# Redesigning a minibinder against a bacterial YCII-related protein

The target was a bacterial YCII-related domain-containing protein, possibly one domain of it: MKKFMVLYMASGAEFEKMMKNSTPEQQKKGMDAWMKWMNDHKKSIVEGGAPLGKTKRVDAKGASNTKNEVGGYSVVQAESHDAAAKLFGKEHPHLQMPGAWVEILEVMPVPGM

The starting design was a 63-residue minibinder: MKTRAEELREVVEKFKKFFSEAAEEVLDEHGIKDEAERRFYLNMLFQMSGFADRLLDYEEDEE

Predicted starting complex, target first:
């Protein structure tokens, strides 16, 4: 099994529209879909993750605030990068939001570990 | 006249209130009582509220 960092991404503008226009019923349906997905793939989920807040950038010139489209993460395991991608089908609740996507990064093994 | 940040704050607060109430209701309807199991589901569900907080934070930092 290989490990993959999954970043949950969304356009800020599209998320704002969704937040303003969605009903409690629609939000609850999305949560049910998340619970189903997590239960169906529980063995593939290494870490369920958490919401991610503000981003600071630090470089040789110091620290500054920066923006990105990352709002959360998970760690999953799969036999391959393609298999990891297949965990996130069109019906995944995150992918149902307009302007949402995931980025799936392989966590590369360190030799001797 | 409200600023954009003040208007966005009102929307975010309303969204988060509905979200939190719905999340608790969903867990109860699915019979999830164990604390560790509730935390597993809540961590994933609350990623959407993180996006709302980020939007507000960015807007308030610009003002």
């Amino acid at each position: 099994m290989k490990k993959f960092m999954v970043l949950y991404m969304a356009s800020g503008a599209e998320f704002e529209k969704m937040m303003k226009n969605s009903t409690p019923e629609q939000q609850k349906k999305g949560m049910d879909a998340w619970m189903k997905w997590m239960n169906d793939h529980k063995k593939s989920i290494v870490e369920g993750g958490a919401p991610l807040g503000k981003t600071k950038r630090v470089d040789a010139k110091g620290a500054s605030n920066t923006k990105n489209e990352v709002g959360g993460y998970s760690v999953v395991q799969a036999e391959s990068h393609d298999a990891a991608a297949k965990l996130f089908g069109k019906e995944h609740p995150h992918l149902q939001m307009p302007g949402a996507w995931v980025e799936i990064l392989e966590v590369m093994p360190v030799p001797g570990m | 006249m409200k600023t954009r940040a003040e208007e966005l704050r009102e929307v975010v607060e309303k969204f988060k209130k509905f979200f939190s109430e719905a999340a608790e209701e969903v867990l109860d309807e699915h019979g999830i009582k164990d604390e560790a199991e509730r935390r597993f589901y809540l961590n994933m569900l609350f990623q959407m509220s993180g996006f709302a907080d980020r939007l507000l934070d960015y807007e308030e930092d610009e003002e």

Its two helices lay against the target. The first followed the target's helical surface from E16 to M35, covering M19 and M31. The second covered target W34 and M38, set binder F51 between target A10, F15 and V70, and reached the target loops around K54 and N68. All structures and outcomes here are model predictions, untested by experiment. Each round made replacements in the incumbent, the best design so far, and was judged against it.

Round 1. The replacements were F to Q at position 19 and R to K at position 54. Binder F19 had rested on target M31, while R54 had hydrogen-bonded to target G53, N68 and V70. The modelled interaction got stronger, and this design became the incumbent. The glutamine still touched target M31 and added a backbone hydrogen bond with Q27; the lysine kept bonds to target N68 and V70. Glutamine may have suited this partly polar spot, but neither replacement was tested alone.

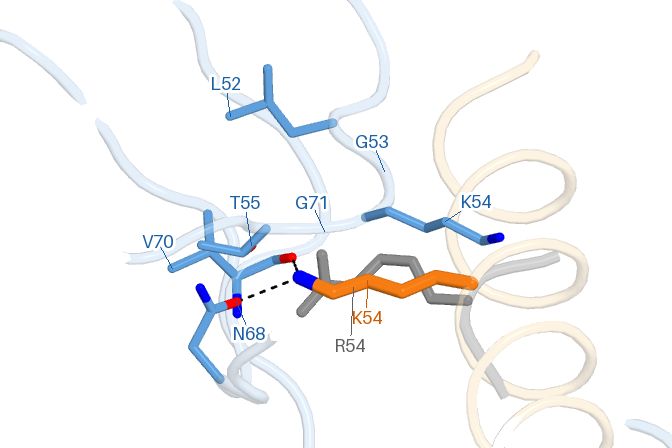
R to K at position 54, with the old side chain gray, the new one orange, and target residues including G53, N68 and V70 blue. Dashes in these pictures mark polar contacts in a single prediction; only those that persist from model to model count as bonds in the text.

Round 2. Next came E to Q at position 25, F to L at position 51 and D to E at position 57. The acids had touched target K28 and K54, respectively, and the ring had spanned target A10, F15 and E69 through G71. Computed binding held about level, so the incumbent stayed. Leucine reached only target A10 and F15, suggesting that a sizeable hydrophobic side chain could do much of the ring's work.

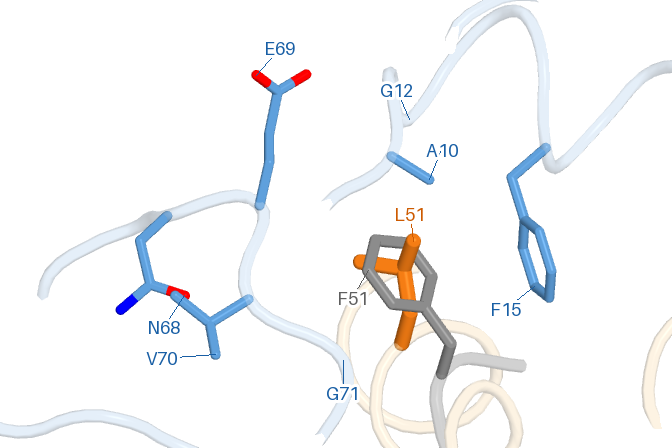
F to L at position 51, beside target A10, F15 and V70.

Round 3. This round combined L to N at position 8, F to T at position 51 and E to Q at position 62. Binder L8 had lain against target E16, the ring had filled the site beside target F15, and the glutamate had paired with target K67. Computed binding went down. Asparagine scarcely reached target E16, threonine retained only target F15, and the salt bridge disappeared. Any of these losses could have contributed.

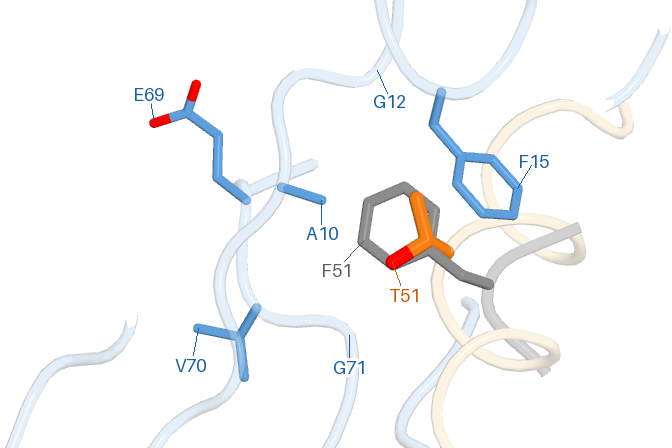
F to T at position 51, near target A10, F15 and G71.

Round 4. The binder received F to V at position 18, A to W at position 52 and K to Y at position 54. The phenylalanine had touched target P24 and Q27, the alanine target M19, and the lysine target G53, N68 and V70. The modelled interaction weakened. Valine and tryptophan kept the same partners, while tyrosine shifted toward target K67 and N68, losing the V70 hydrogen bond. That loss, or the added bulk, may have been responsible.

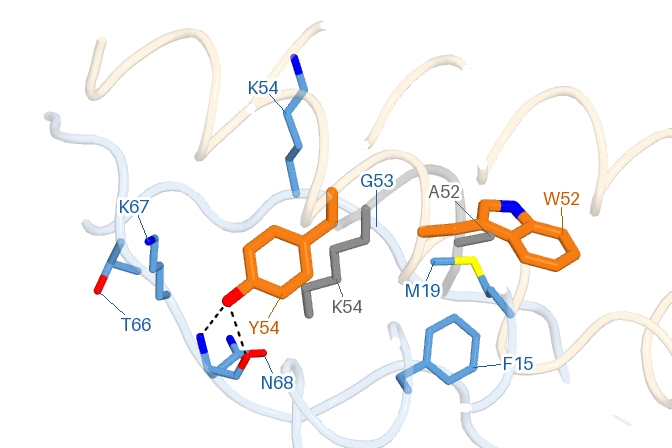
K to Y at position 54 and A to W at position 52, with target M19, K67 and N68.

Round 5. L to F at position 27 came with D to E at position 61. The leucine had contacted target M35, and the aspartate had grazed target N65. There was little change in computed binding, and neither replacement was kept. Both new residues repeated those contacts, as might be expected when hydrophobic character and charge are preserved.

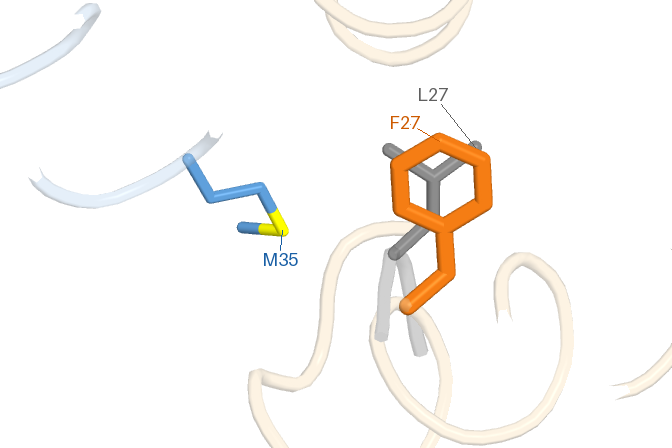
L to F at position 27, next to target M35.

Round 6. The replacements were Q to H at position 19 and I to K at position 32. The glutamine had contacted target Q27 and M31; the isoleucine, in the binder's connecting loop, had brushed target M35. The result was a weaker modelled interaction. Histidine kept target M31 but lost Q27, and lysine settled against target M35. A charge beside that methionine may have been costly, although the histidine could also have fitted poorly.

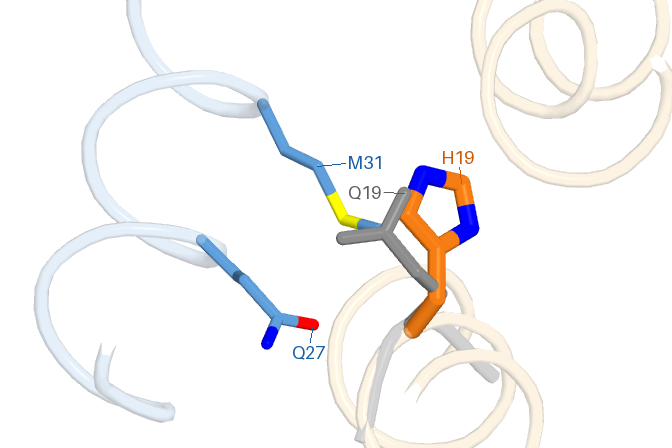
Q to H at position 19, with target Q27 and M31.

Round 7. A to E at position 23 was paired with Y to A at position 41. Binder A23 had touched target M31, while the tyrosine had covered target M35 and M38 and hydrogen-bonded to N39. Computed binding barely moved, leaving the incumbent in place. The glutamate only skimmed target M31, and the new alanine still met target M35 and M38. The tyrosine's ring and hydrogen bond therefore seemed dispensable.

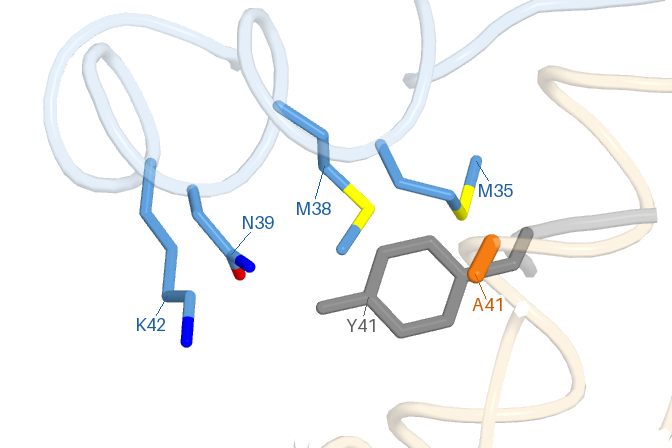
Y to A at position 41, facing target M35, M38 and N39.

Round 8. This round made Q to M at position 19 and E to Y at position 37. The glutamine had met target Q27 and M31, and the glutamate had hardly reached target K42. The modelled interaction was about as strong as before, so the incumbent stood. Methionine contacted only target M31, and tyrosine found no lasting partner. Apparently the backbone bond with target Q27 was not essential.

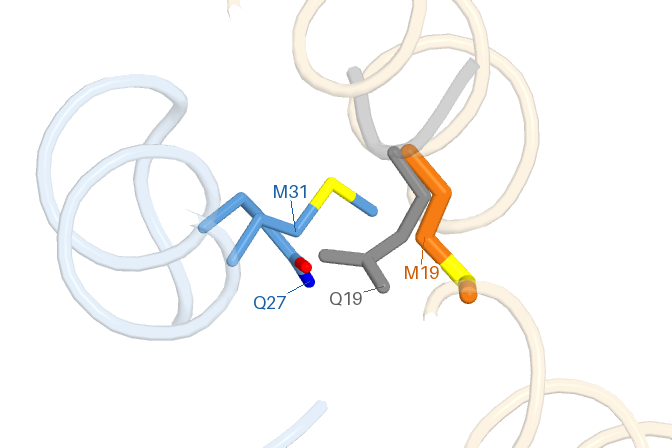
Q to M at position 19, alongside target Q27 and M31.

Round 9. Both replacements fell in the first helix: L to H at position 8 and V to Y at position 26. The leucine had touched target E16, and the valine had sat among target K28, M31 and M35. Computed binding fell sharply. Tyrosine added a hydrogen bond to target D32, but histidine nearly lost target E16, and binder V11 and V12 came off target M19. One or both rings may have displaced the helix, outweighing the new bond.

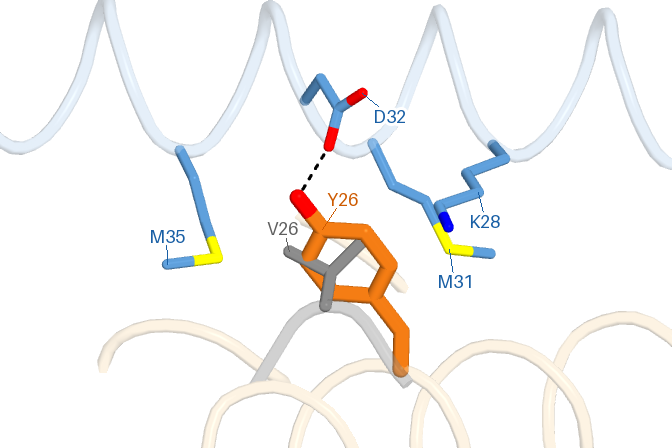
V to Y at position 26, among target K28, M31, D32 and M35.

Round 10. V to H at position 26 accompanied D to W at position 57. The valine had contacted target K28, M31 and M35, and the aspartate target K54. The modelled interaction got weaker. Histidine bonded to target D32 and kept M35 but lost K28 and M31; tryptophan lay against target K54 and N65. A ring may have been too large for the valine's niche, though the tryptophan's effect could not be separated.

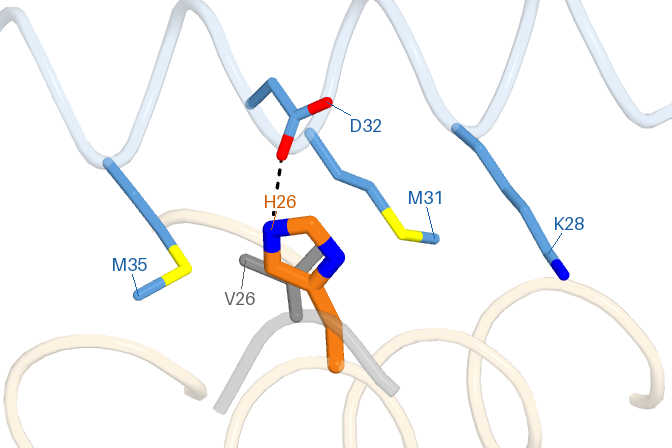
V to H at position 26, with target K28, M31, D32 and M35.

Round 11. The replacements were F to Y at position 18, H to N at position 30 and M to K at position 48. In that order, the old residues had touched target P24 and Q27, target M35, and target F15 and M97. Computed binding was essentially unchanged, and the incumbent remained. All those contacts survived, with tyrosine adding target T23. Lysine's long carbon chain probably stood in for methionine.

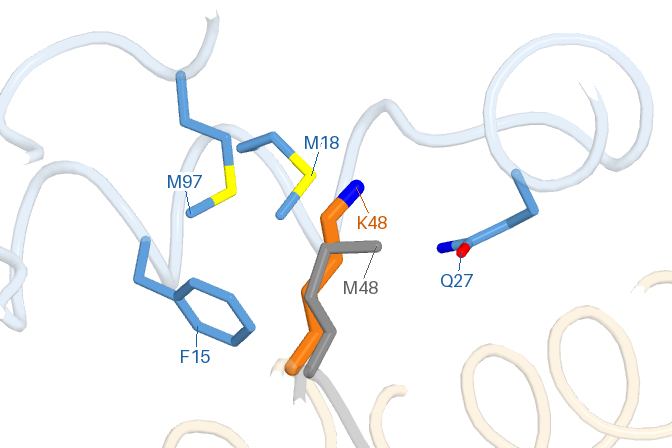
M to K at position 48, near target F15 and M97.

Round 12. Q to E at position 47 came with D to T at position 61. The glutamine had touched target Y8 and G72 and bonded to the Y73 backbone; the aspartate had grazed target N65. The modelled interaction held steady, and the pair was not kept. Glutamate instead hydrogen-bonded to target H94, perhaps trading one polar contact for another, while threonine remained at the fringe.

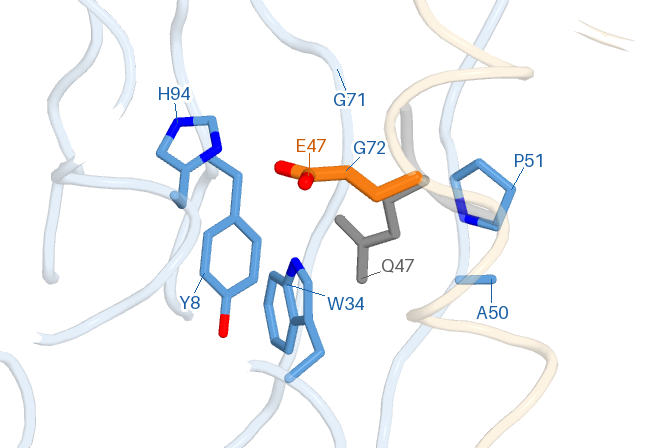
Q to E at position 47, with target Y8, G72 and H94.

Round 13. This round combined E to S at position 25, Q to N at position 47 and K to M at position 54. The glutamate had touched target K28, the glutamine had bonded to target Y73, and the lysine to target N68 and V70. Computed binding dropped. All three new residues made only glancing contacts. Serine and asparagine were probably too short, and methionine lacked lysine's hydrogen-bond donor, but their separate costs were unknown.

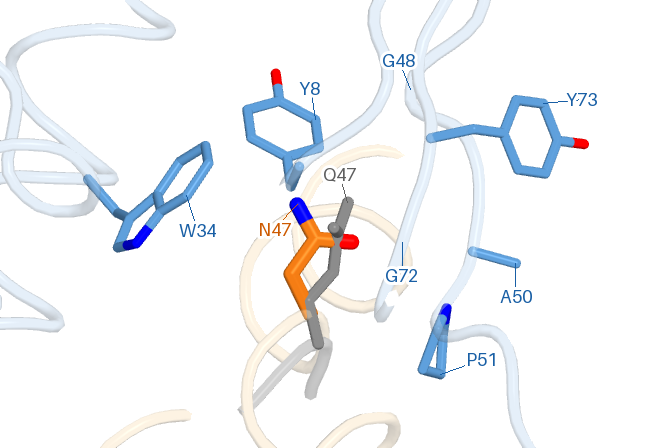
Q to N at position 47, near target Y8, G72 and Y73.

Round 14. The binder received F to L at position 15, A to Y at position 23 and D to Q at position 61. Its phenylalanine had bridged target F15, M18, M19 and Q27, its alanine had met target M31, and its aspartate had brushed target N65. A weaker modelled interaction followed. Leucine held only target M19, while tyrosine and glutamine rested on target M31 and N65, respectively. Losing the ring's broad coverage was a plausible cause.

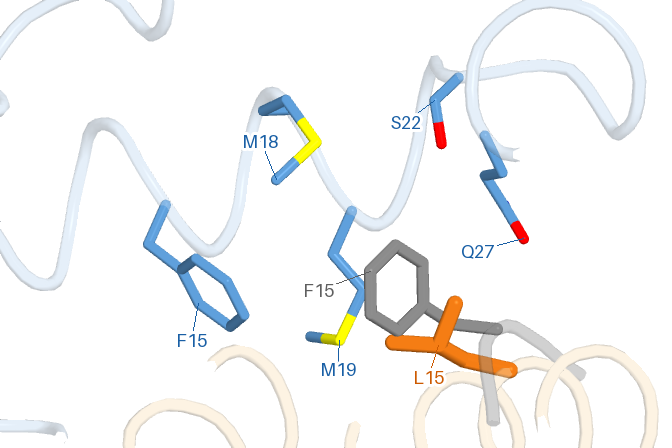
F to L at binder position 15, with target F15, M18, M19 and Q27.

Round 15. Next came V to T at position 26, L to M at position 45 and M to Q at position 48. The valine had touched target K28, M31 and M35, the leucine target M31, W34 and M35, and the methionine target F15 and M97. Computed binding went up, and all three replacements entered the incumbent. Threonine kept target M31 and M35 while hydrogen-bonding to K28 and D32. The new methionine retained leucine's partners, and glutamine kept only target F15. Adding a hydroxyl without adding bulk may have helped at position 26, though the other replacements could share the credit.

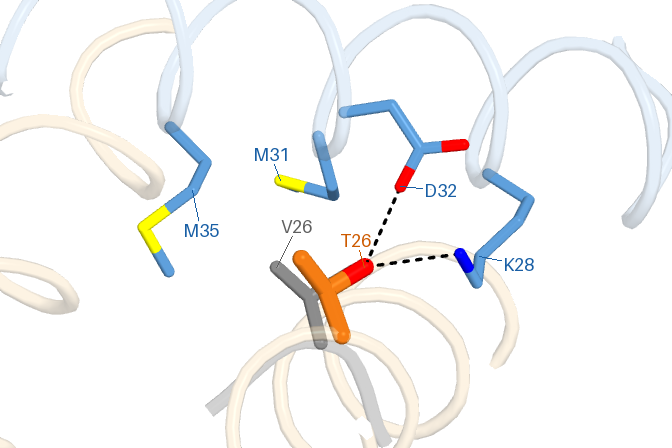
V to T at position 26, amid target K28, M31, D32 and M35.

Round 16. The replacements were R to Y at position 4, T to R at position 26 and F to Q at position 51. Binder R4 had formed a salt bridge with target E16, the threonine had bonded to target K28 and D32, and the ring had spanned target Y8 through A10, F15, V70, G71 and H94. The modelled interaction lost strength. Tyrosine hydrogen-bonded to target E16, arginine paired with target D32 but left M31 and M35, and glutamine kept only target F15 and G71. The new polar contacts probably could not repay the lost packing.

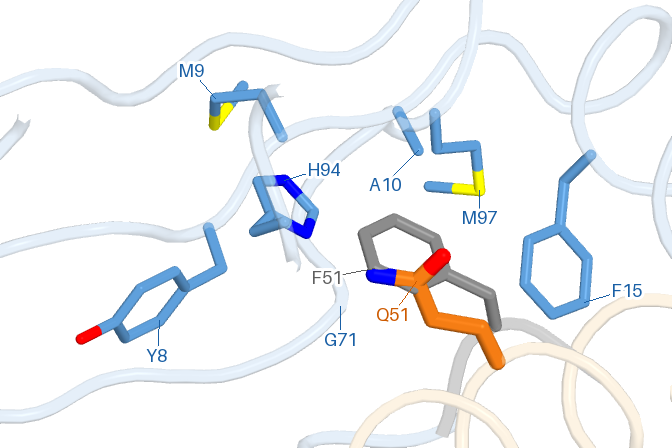
F to Q at position 51, with target Y8, F15, G71 and H94.

Round 17. This round made E to K at position 25, F to A at position 46 and F to H at position 51. The old residues had touched target K28, target M31 and the site around target F15, respectively. Computed binding stayed much the same, and the incumbent was retained. Lysine still met target K28, and alanine touched target P51. Histidine preserved most of the ring contacts and bonded to the backbones of target Y8 and G71, suggesting that a polar ring could serve here.

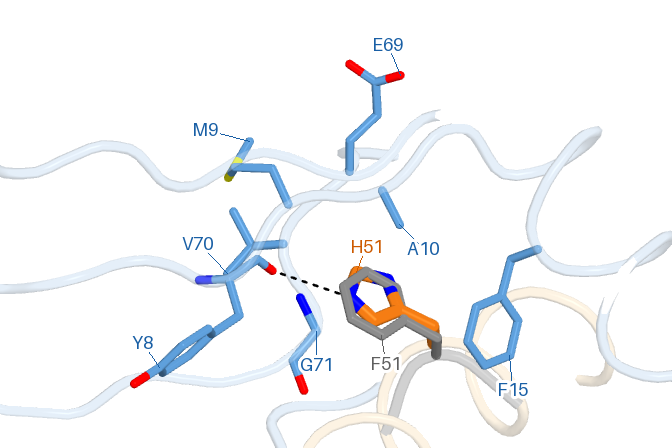
F to H at position 51, beside target Y8, F15 and G71.

Round 18. V to A at position 11 was paired with F to H at position 51. The valine had touched target M19 and K20, and the phenylalanine had occupied the site around target F15. The modelled interaction was neither clearly stronger nor weaker, so the incumbent stayed. Alanine kept only target K20, while histidine again bonded to target Y8 and G71. Those bonds may merely have offset the cost of taking a polar ring out of water.

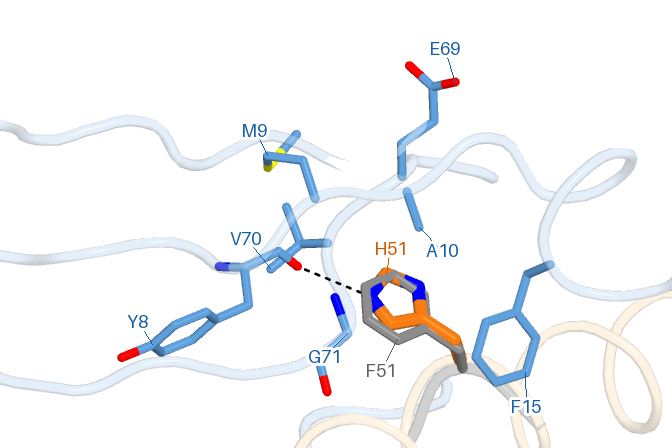
F to H at position 51, with target Y8, A10, V70 and G71.

The best design came from round 15, and its computed binding was far stronger than the start's. It carried F to Q at position 19, V to T at position 26, L to M at position 45, M to Q at position 48 and R to K at position 54, and its interface was predicted with confidence.

Its sequence was: MKTRAEELREVVEKFKKFQSEAAEETLDEHGIKDEAERRFYLNMMFQQSGFADKLLDYEEDEE

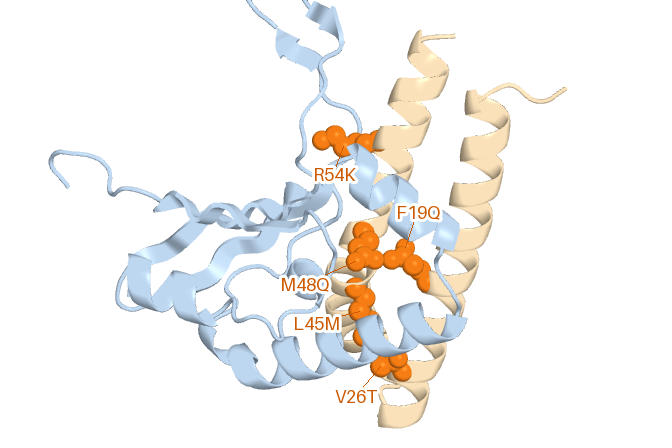
The final complex, with the target pale blue, the binder pale orange and side chains that differ from the start as orange spheres.

Because replacements always came in groups, the preferences at single positions remain inferences. The predictions favored broad packing from binder F15 and F51, with leucine or histidine tolerated at position 51. They also favored keeping binder L8, and the best design covered the target's M31 to M38 surface with hydrophobic binder F40, M44 and M45. The preferred polar residues fitted their sites closely: a small threonine at position 26 between target K28 and D32, lysine at position 54 donating hydrogen bonds to the target's N68 loop, and glutamine or glutamate at position 47. Binder positions 19 and 48 accepted flexible chains such as glutamine and methionine.

The predictions argued against bulky residues at position 26, threonine or glutamine at 51, asparagine or histidine at 8, smaller side chains at 15 or 47, and tyrosine or methionine at 54. Overall, they favored adding hydrogen bonds where the surrounding packing could be preserved.